Scientist: The target is a globin-sensor domain-containing protein from Thiotrichaceae. Its sequence: MSSPDFTALNAYAKAFARLDDEKIQTLHGLNDQIQTYLPEVTEQFYAHLVTIEQAKPFLAGRIDGLKKTHLAWTASLFTSDFDEEYTAFMYHVGDVHVQVELPIEFMSAGTTLIQEGFIKAILTLCPDDSTQQNKYLAAINASLGFSLVTMQESYQNSSLAGELEKFLKITGMSRRLFDNLARAYSV

The starting minibinder: SPEAYLIGFIEKSEKLPELKAKIAELEEMLKSGKDSPEAVLEKIAQIIQLFVELFQLFAESNQ

In silico complex, binder last:
Amino acid sequence: MSSPDFTALNAYAKAFARLDDEKIQTLHGLNDQIQTYLPEVTEQFYAHLVTIEQAKPFLAGRIDGLKKTHLAWTASLFTSDFDEEYTAFMYHVGDVHVQVELPIEFMSAGTTLIQEGFIKAILTLCPDDSTQQNKYLAAINASLGFSLVTMQESYQNSSLAGELEKFLKITGMSRRLFDNLARAYSV
Amino acid sequence: SPEAYLIGFIEKSEKLPELKAKIAELEEMLKSGKDSPEAVLEKIAQIIQLFVELFQLFAESNQ
């Protein structure tokens, strides 16, 4: 299981999320104003997550560290050029989720909680300008969509690789034998 | 096309849990030792076929 072509993944994720250069510029322009709201977005996310029984095992003893990582990630949405290097970074975030055995639905459900936090922040930041609100929220949603696409692609690839390693271990089959058998099944 | 990528993502999301479940089943069969060699080999063949299908889906996604 090799790493993806990050040029291709970047182009696909941008197209699917509709994250274009105008939206990236919008995010950069929002950076100074949004920074004071990011701690609250992070706090609201984890305040809700601790109420979910299925999430509690992943949070135990780690909330302060997770909040720091989450804050750094959300800050990066407003400074990044969303280039191949950033795509590789988000792909790595997906790998970490597989390593800790986080269920895949946590990424998508977590994204909706983060979206809610950003809606509240933008409504507070520019309360009387619906055109500007829409512009900001469209750019933020595109950045979250890009992040989700890249993390989910990584999650699926890392999950497949992990299952192969487990299969080889429990059968005692060498990788070479597996590759020969897999080729025989290929069409 | 974006539609083809979405369809591939959905198929991977359906097949990965099936693969995980079948590998867990094989692990239990091997630990118990109660299954015939033929049943074990059939399970292994099913798992290899799922790997091939998933590898093909991932190869298409990286294009």

Where does it sit?

Colleague: Its two helices lie against a mostly helical site of hydrophobic and polar patches. All structures and binding effects here are computed predictions, not laboratory measurements.

Scientist: The first mutant changes binder proline 2 to valine, tyrosine 5 to arginine and serine 13 to glutamate. Pro2 has no steady contact, Tyr5 rests on target Tyr12, and Ser13 grazes target Gln156. Does it at least match the start?

Colleague: No, it is predicted to fall far short. No reliable pose emerges to explain why.

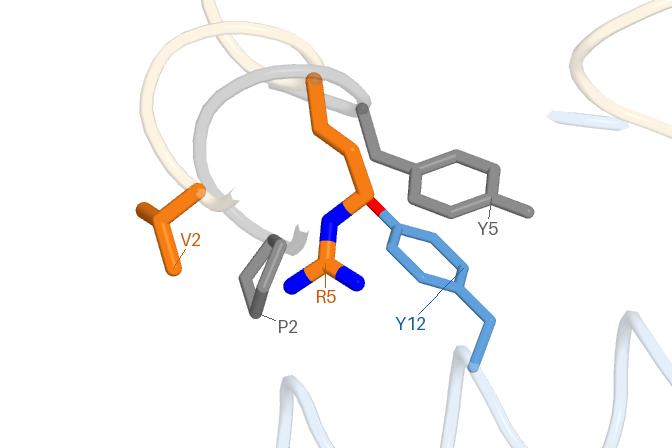
Tyrosine 5 to arginine and proline 2 to valine, overlaid on the earlier pose with target Tyr12; old side chains are gray, new orange, target blue. Each close-up shows one of several predicted models, with close polar atoms joined by dashes; the description keeps to bonds found in a majority of the models.

Scientist: With only proline 2 to valine and tyrosine 5 to arginine, would it hold more firmly than the start?

Colleague: Much less firmly, in the prediction, again without a dependable pose. The loss therefore doesn't require Glu13.

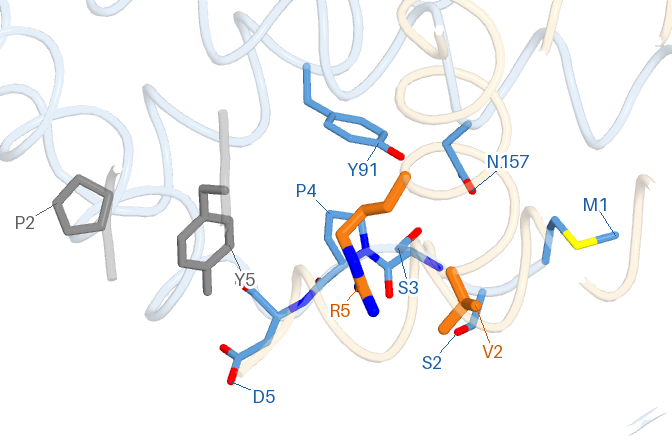
Tyrosine 5 to arginine and proline 2 to valine, overlaid with target Pro4, Tyr91 and Asn157.

Scientist: What about leucine 19 to arginine, alanine 45 to tryptophan and phenylalanine 55 to valine? Leu19 meets target Glu163, Ala45 grazes target Tyr185, and Phe55 contacts target Met1, Leu160 and Phe178.

Colleague: Binding is expected to diminish sharply, with no trustworthy pose. Shrinking Phe55 may leave a hydrophobic gap, but no mutation is isolated.

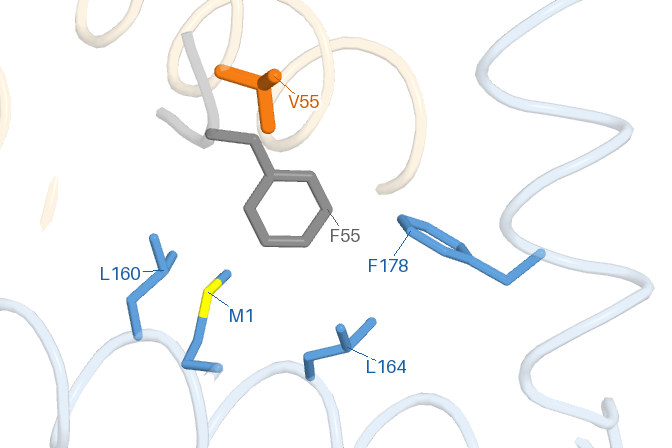
Phenylalanine 55 to valine, with target Met1, Leu160, Leu164 and Phe178.

Scientist: Does serine 13 to threonine with leucine 16 to aspartate outperform the start? Leu16 lies against target Gln156 and Leu160.

Colleague: It is predicted to underperform badly. Its placement is uncertain, but burying a charge beside target Leu160 is plausibly costly.

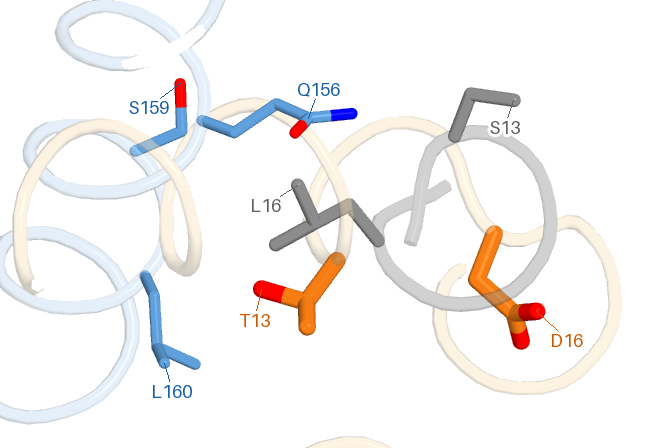
Leucine 16 to aspartate and serine 13 to threonine, overlaid with target Gln156 and Leu160.

Scientist: Tell me if tyrosine 5 to phenylalanine with lysine 12 to glutamate compromises binding. Lys12 salt-bridges target Glu153 and touches target Gln156.

Colleague: Yes, predicted binding suffers severely, leaving no reliable pose. Glu12 might repel target Glu153.

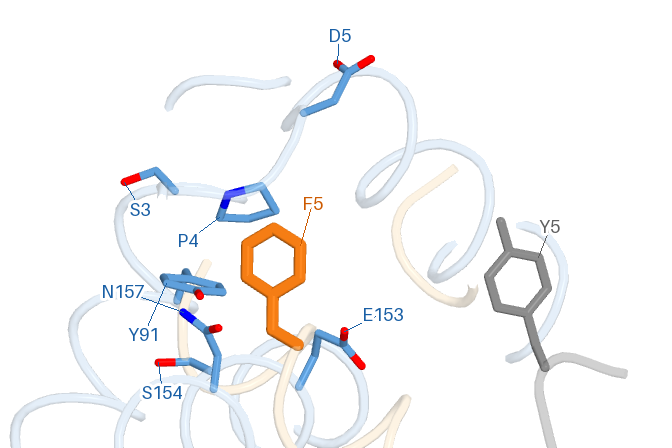
Tyrosine 5 to phenylalanine, overlaid with target Tyr91, Glu153 and Asn157.

Scientist: Take serine 13 to threonine and valine 52 to alanine. Val52 contacts target Ala182, Tyr185 and Ser186. Is this at least as good?

Colleague: Yes, it roughly matches the start in the prediction, though the start remains the current lead. Ala52 keeps only target Ala182, while Thr13 hydrogen-bonds to target Gln156. That bond and contacts gained elsewhere may offset the lost packing.

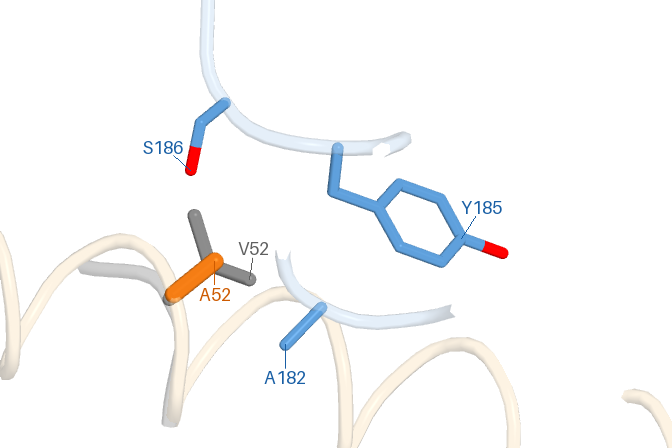
Valine 52 to alanine, with target Ala182, Tyr185 and Ser186.

Scientist: Would lysine 12 to threonine, isoleucine 44 to threonine and glutamine 49 to leucine grip more firmly? Ile44 touches target Phe167 and Thr171; Gln49 skims target Tyr185.

Colleague: About as firmly, as modelled, so none is kept. Thr12 loses the salt bridge and Thr44 retains only target Phe167, but Leu49 settles against target Tyr185, perhaps compensating.

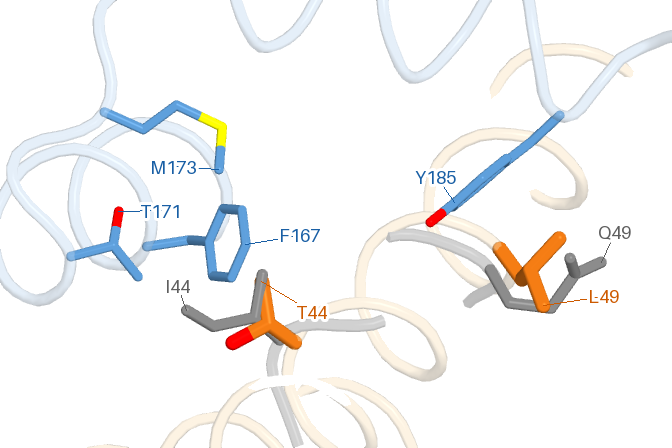
Isoleucine 44 to threonine and glutamine 49 to leucine, with target Phe167, Thr171 and Tyr185.

Scientist: What should I expect from tyrosine 5 to arginine, phenylalanine 9 to tyrosine and leucine 16 to tyrosine? Phe9 contacts target Gln152 and Gln156, its backbone hydrogen-bonding to the latter.

Colleague: Expect much weaker binding. With the pose unresolved, contacts cannot identify the cause.

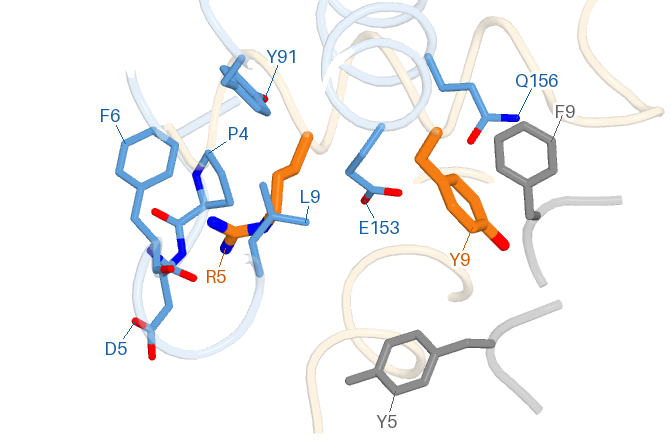
Tyrosine 5 to arginine and phenylalanine 9 to tyrosine, overlaid with target Leu9, Glu153 and Gln156.

Scientist: Does leucine 26 to methionine with leucine 30 to valine beat the current lead? Leu26 rests on target Phe167 and Ile170; Leu30 just reaches the latter.

Colleague: No, it is predicted to do far worse, without a convincing pose. This patch may need leucine's shape as well as its hydrophobicity.

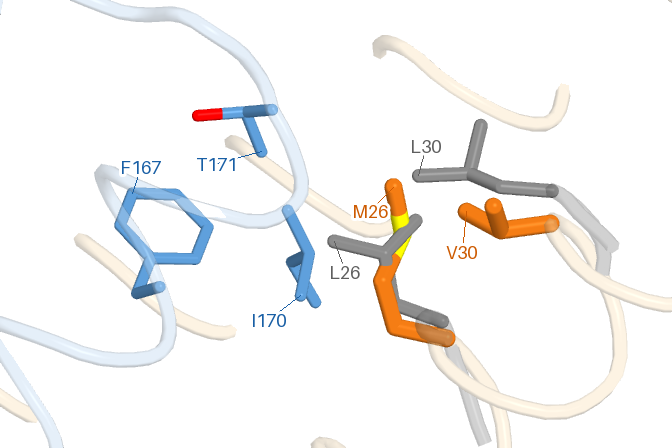
Leucine 26 to methionine and leucine 30 to valine, overlaid with target Phe167 and Ile170.

Scientist: Does lysine 12 to arginine with leucine 26 to isoleucine, at the salt bridge and that same patch, compromise binding?

Colleague: Yes, greatly, in the prediction, and no dependable pose appears. Arginine preserves the charge, so I suspect isoleucine's branching near the backbone.

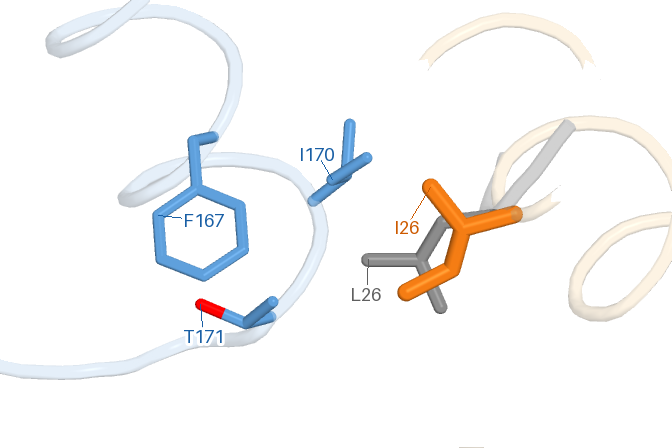
Leucine 26 to isoleucine, overlaid with target Phe167, Ile170 and Thr171.

Scientist: Now tyrosine 5 to arginine, lysine 12 to arginine and proline 17 to glutamate. Pro17 has no steady target contact. Does this mutant reach the current lead's standard?

Colleague: Yes, it is predicted to surpass it and becomes the current lead. Both arginines salt-bridge target Glu153. Arg5 also lies against target Leu9 and Tyr12, and Arg12 hydrogen-bonds to target Gln156. Glu17 makes no steady contact, but replacing proline may stabilize the helix. Each arginine also appears in losing mutants, so context seems to matter.

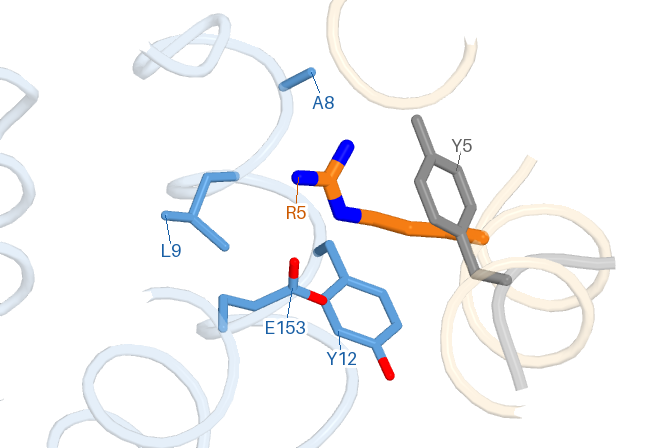
Tyrosine 5 to arginine, with target Ala8, Leu9, Tyr12 and Glu153.

Scientist: Would leucine 16 to valine, glutamine 49 to leucine and phenylalanine 51 to asparagine tighten its hold? Leu16 now touches target Ser159 and Leu160; Phe51 nestles among target Leu160, Glu163, Leu164, Phe167 and Phe178.

Colleague: No, the computed hold is far weaker and the pose uncertain. Small, polar asparagine probably cannot fill that largely hydrophobic pocket, though the other mutations may contribute.

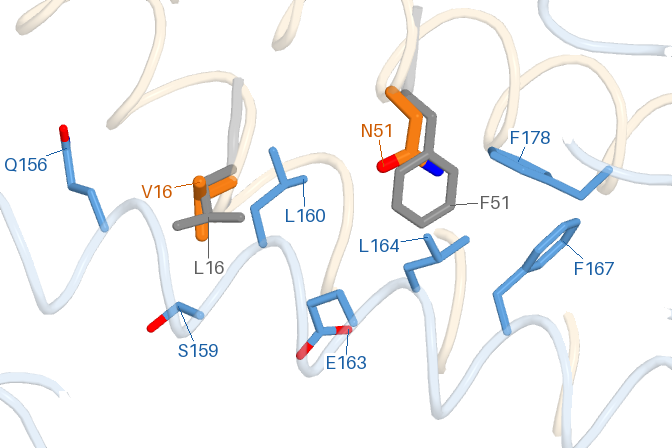
Phenylalanine 51 to asparagine and leucine 16 to valine, overlaid with target Leu160, Phe167 and Phe178.

Scientist: What is the expected effect of proline 2 to valine and leucine 6 to alanine? Both old residues now brush target Tyr12, and Leu6 also target Phe16.

Colleague: They are expected to enhance binding, and both join the current lead. Val2 presses against those two rings, while Ala6 still only skims them. Added hydrophobic contact may help, although Val2 also appears in losing mutants on the starting background.

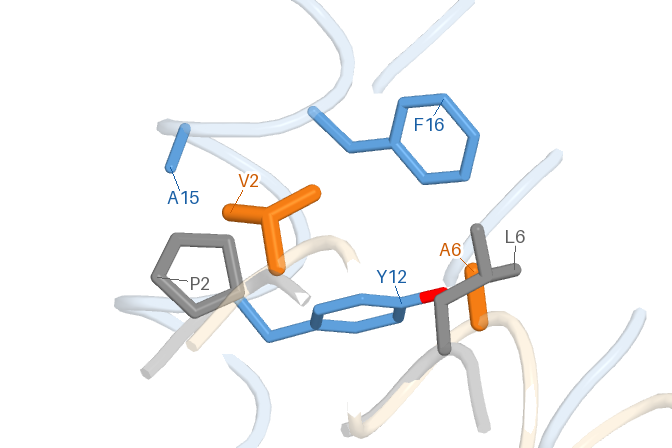
Proline 2 to valine and leucine 6 to alanine, with target Tyr12, Ala15 and Phe16.

Scientist: Does glycine 8 to asparagine with glutamate 42 to aspartate outperform that? Neither old residue steadily touches the target.

Colleague: It does in the prediction, becoming the current lead. Neither new residue makes steady contact either. Binder Asn62 gains a hydrogen bond to target Asp5's backbone, and binder Ser13 loses one to target Gln156. The contacts don't clearly explain the gain.

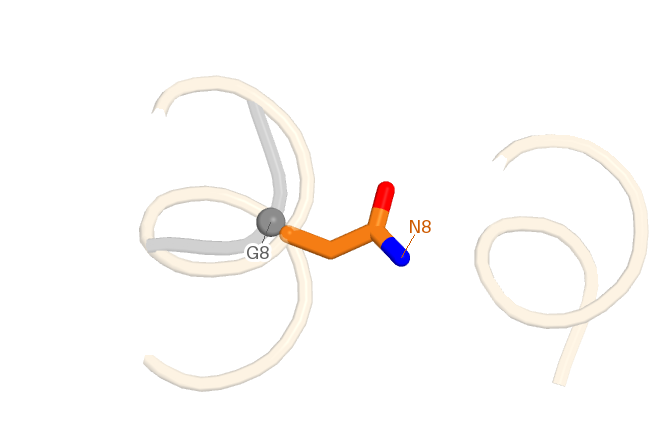
Glycine 8 to asparagine, with no target residue close enough to draw.

Scientist: Tell me if arginine 5 to methionine with lysine 20 to alanine compromises binding. Arg5 bridges to target Glu153; Lys20 leans on target Glu163.

Colleague: Yes, predicted binding weakens. Met5 keeps target Tyr12 but loses target Leu9 and the salt bridge, and Ala20 hardly reaches target Glu163. Removing positive charges beside these glutamates probably hurts.

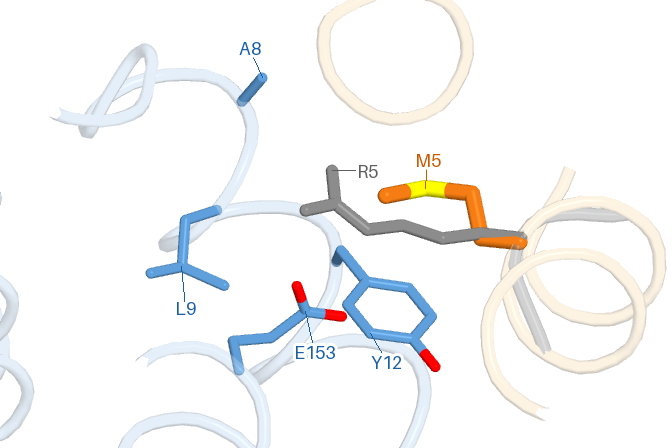
Arginine 5 to methionine, with target Leu9, Tyr12 and Glu153.

Scientist: Does leucine 16 to tyrosine with glutamate 27 to arginine at least equal the current lead? Glu27 salt-bridges target Lys166 and touches target Ile170.

Colleague: No, it is predicted to fall short. Tyr16 adds contact with target Glu163, which binder Leu19 loses. Arg27 keeps target Ile170 but forfeits the salt bridge, a likely cost of reversing the charge.

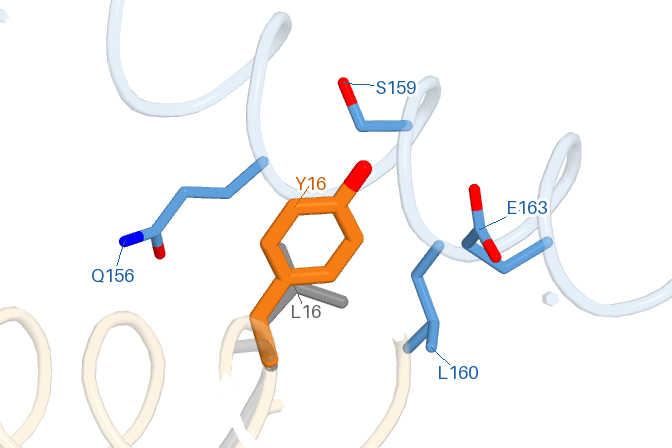
Leucine 16 to tyrosine, with target Ser159, Leu160 and Glu163.

Scientist: Which design is best overall?

Colleague: The one carrying Val2, Arg5, Ala6, Asn8, Arg12, Glu17 and Asp42. It is predicted to bind far better than the start, with a confidently modelled interface: SVEARAINFIERSEKLEELKAKIAELEEMLKSGKDSPEAVLDKIAQIIQLFVELFQLFAESNQ

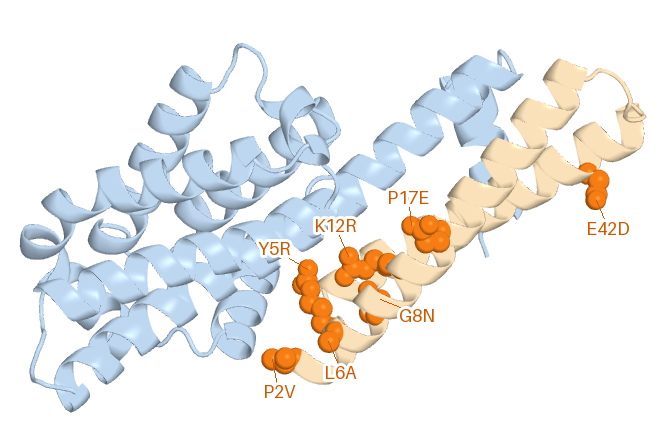
The final complex, target pale blue and binder pale orange, with mutated side chains as orange spheres.

Scientist: So what does this target want?

Colleague: The predictions favor a hydrophobic core, with binder Leu26, Ile48, Phe51 and Phe55 covering target Leu160, Phe167, Ile170 and Phe178. Around it they favor complementary charges: Arg5 and Arg12 facing target Glu153, Lys20 beside target Glu163, and Glu27 facing target Lys166. Valine at binder position 2 suits target Tyr12 and Phe16 in the improved background, while positions 44 and 52 seem to tolerate smaller residues.

They argue against acids at binder positions 12 and 16, shrinking Phe51 or Phe55, and reshaping Leu26. Since the mutations come in groups, each preference remains an inference.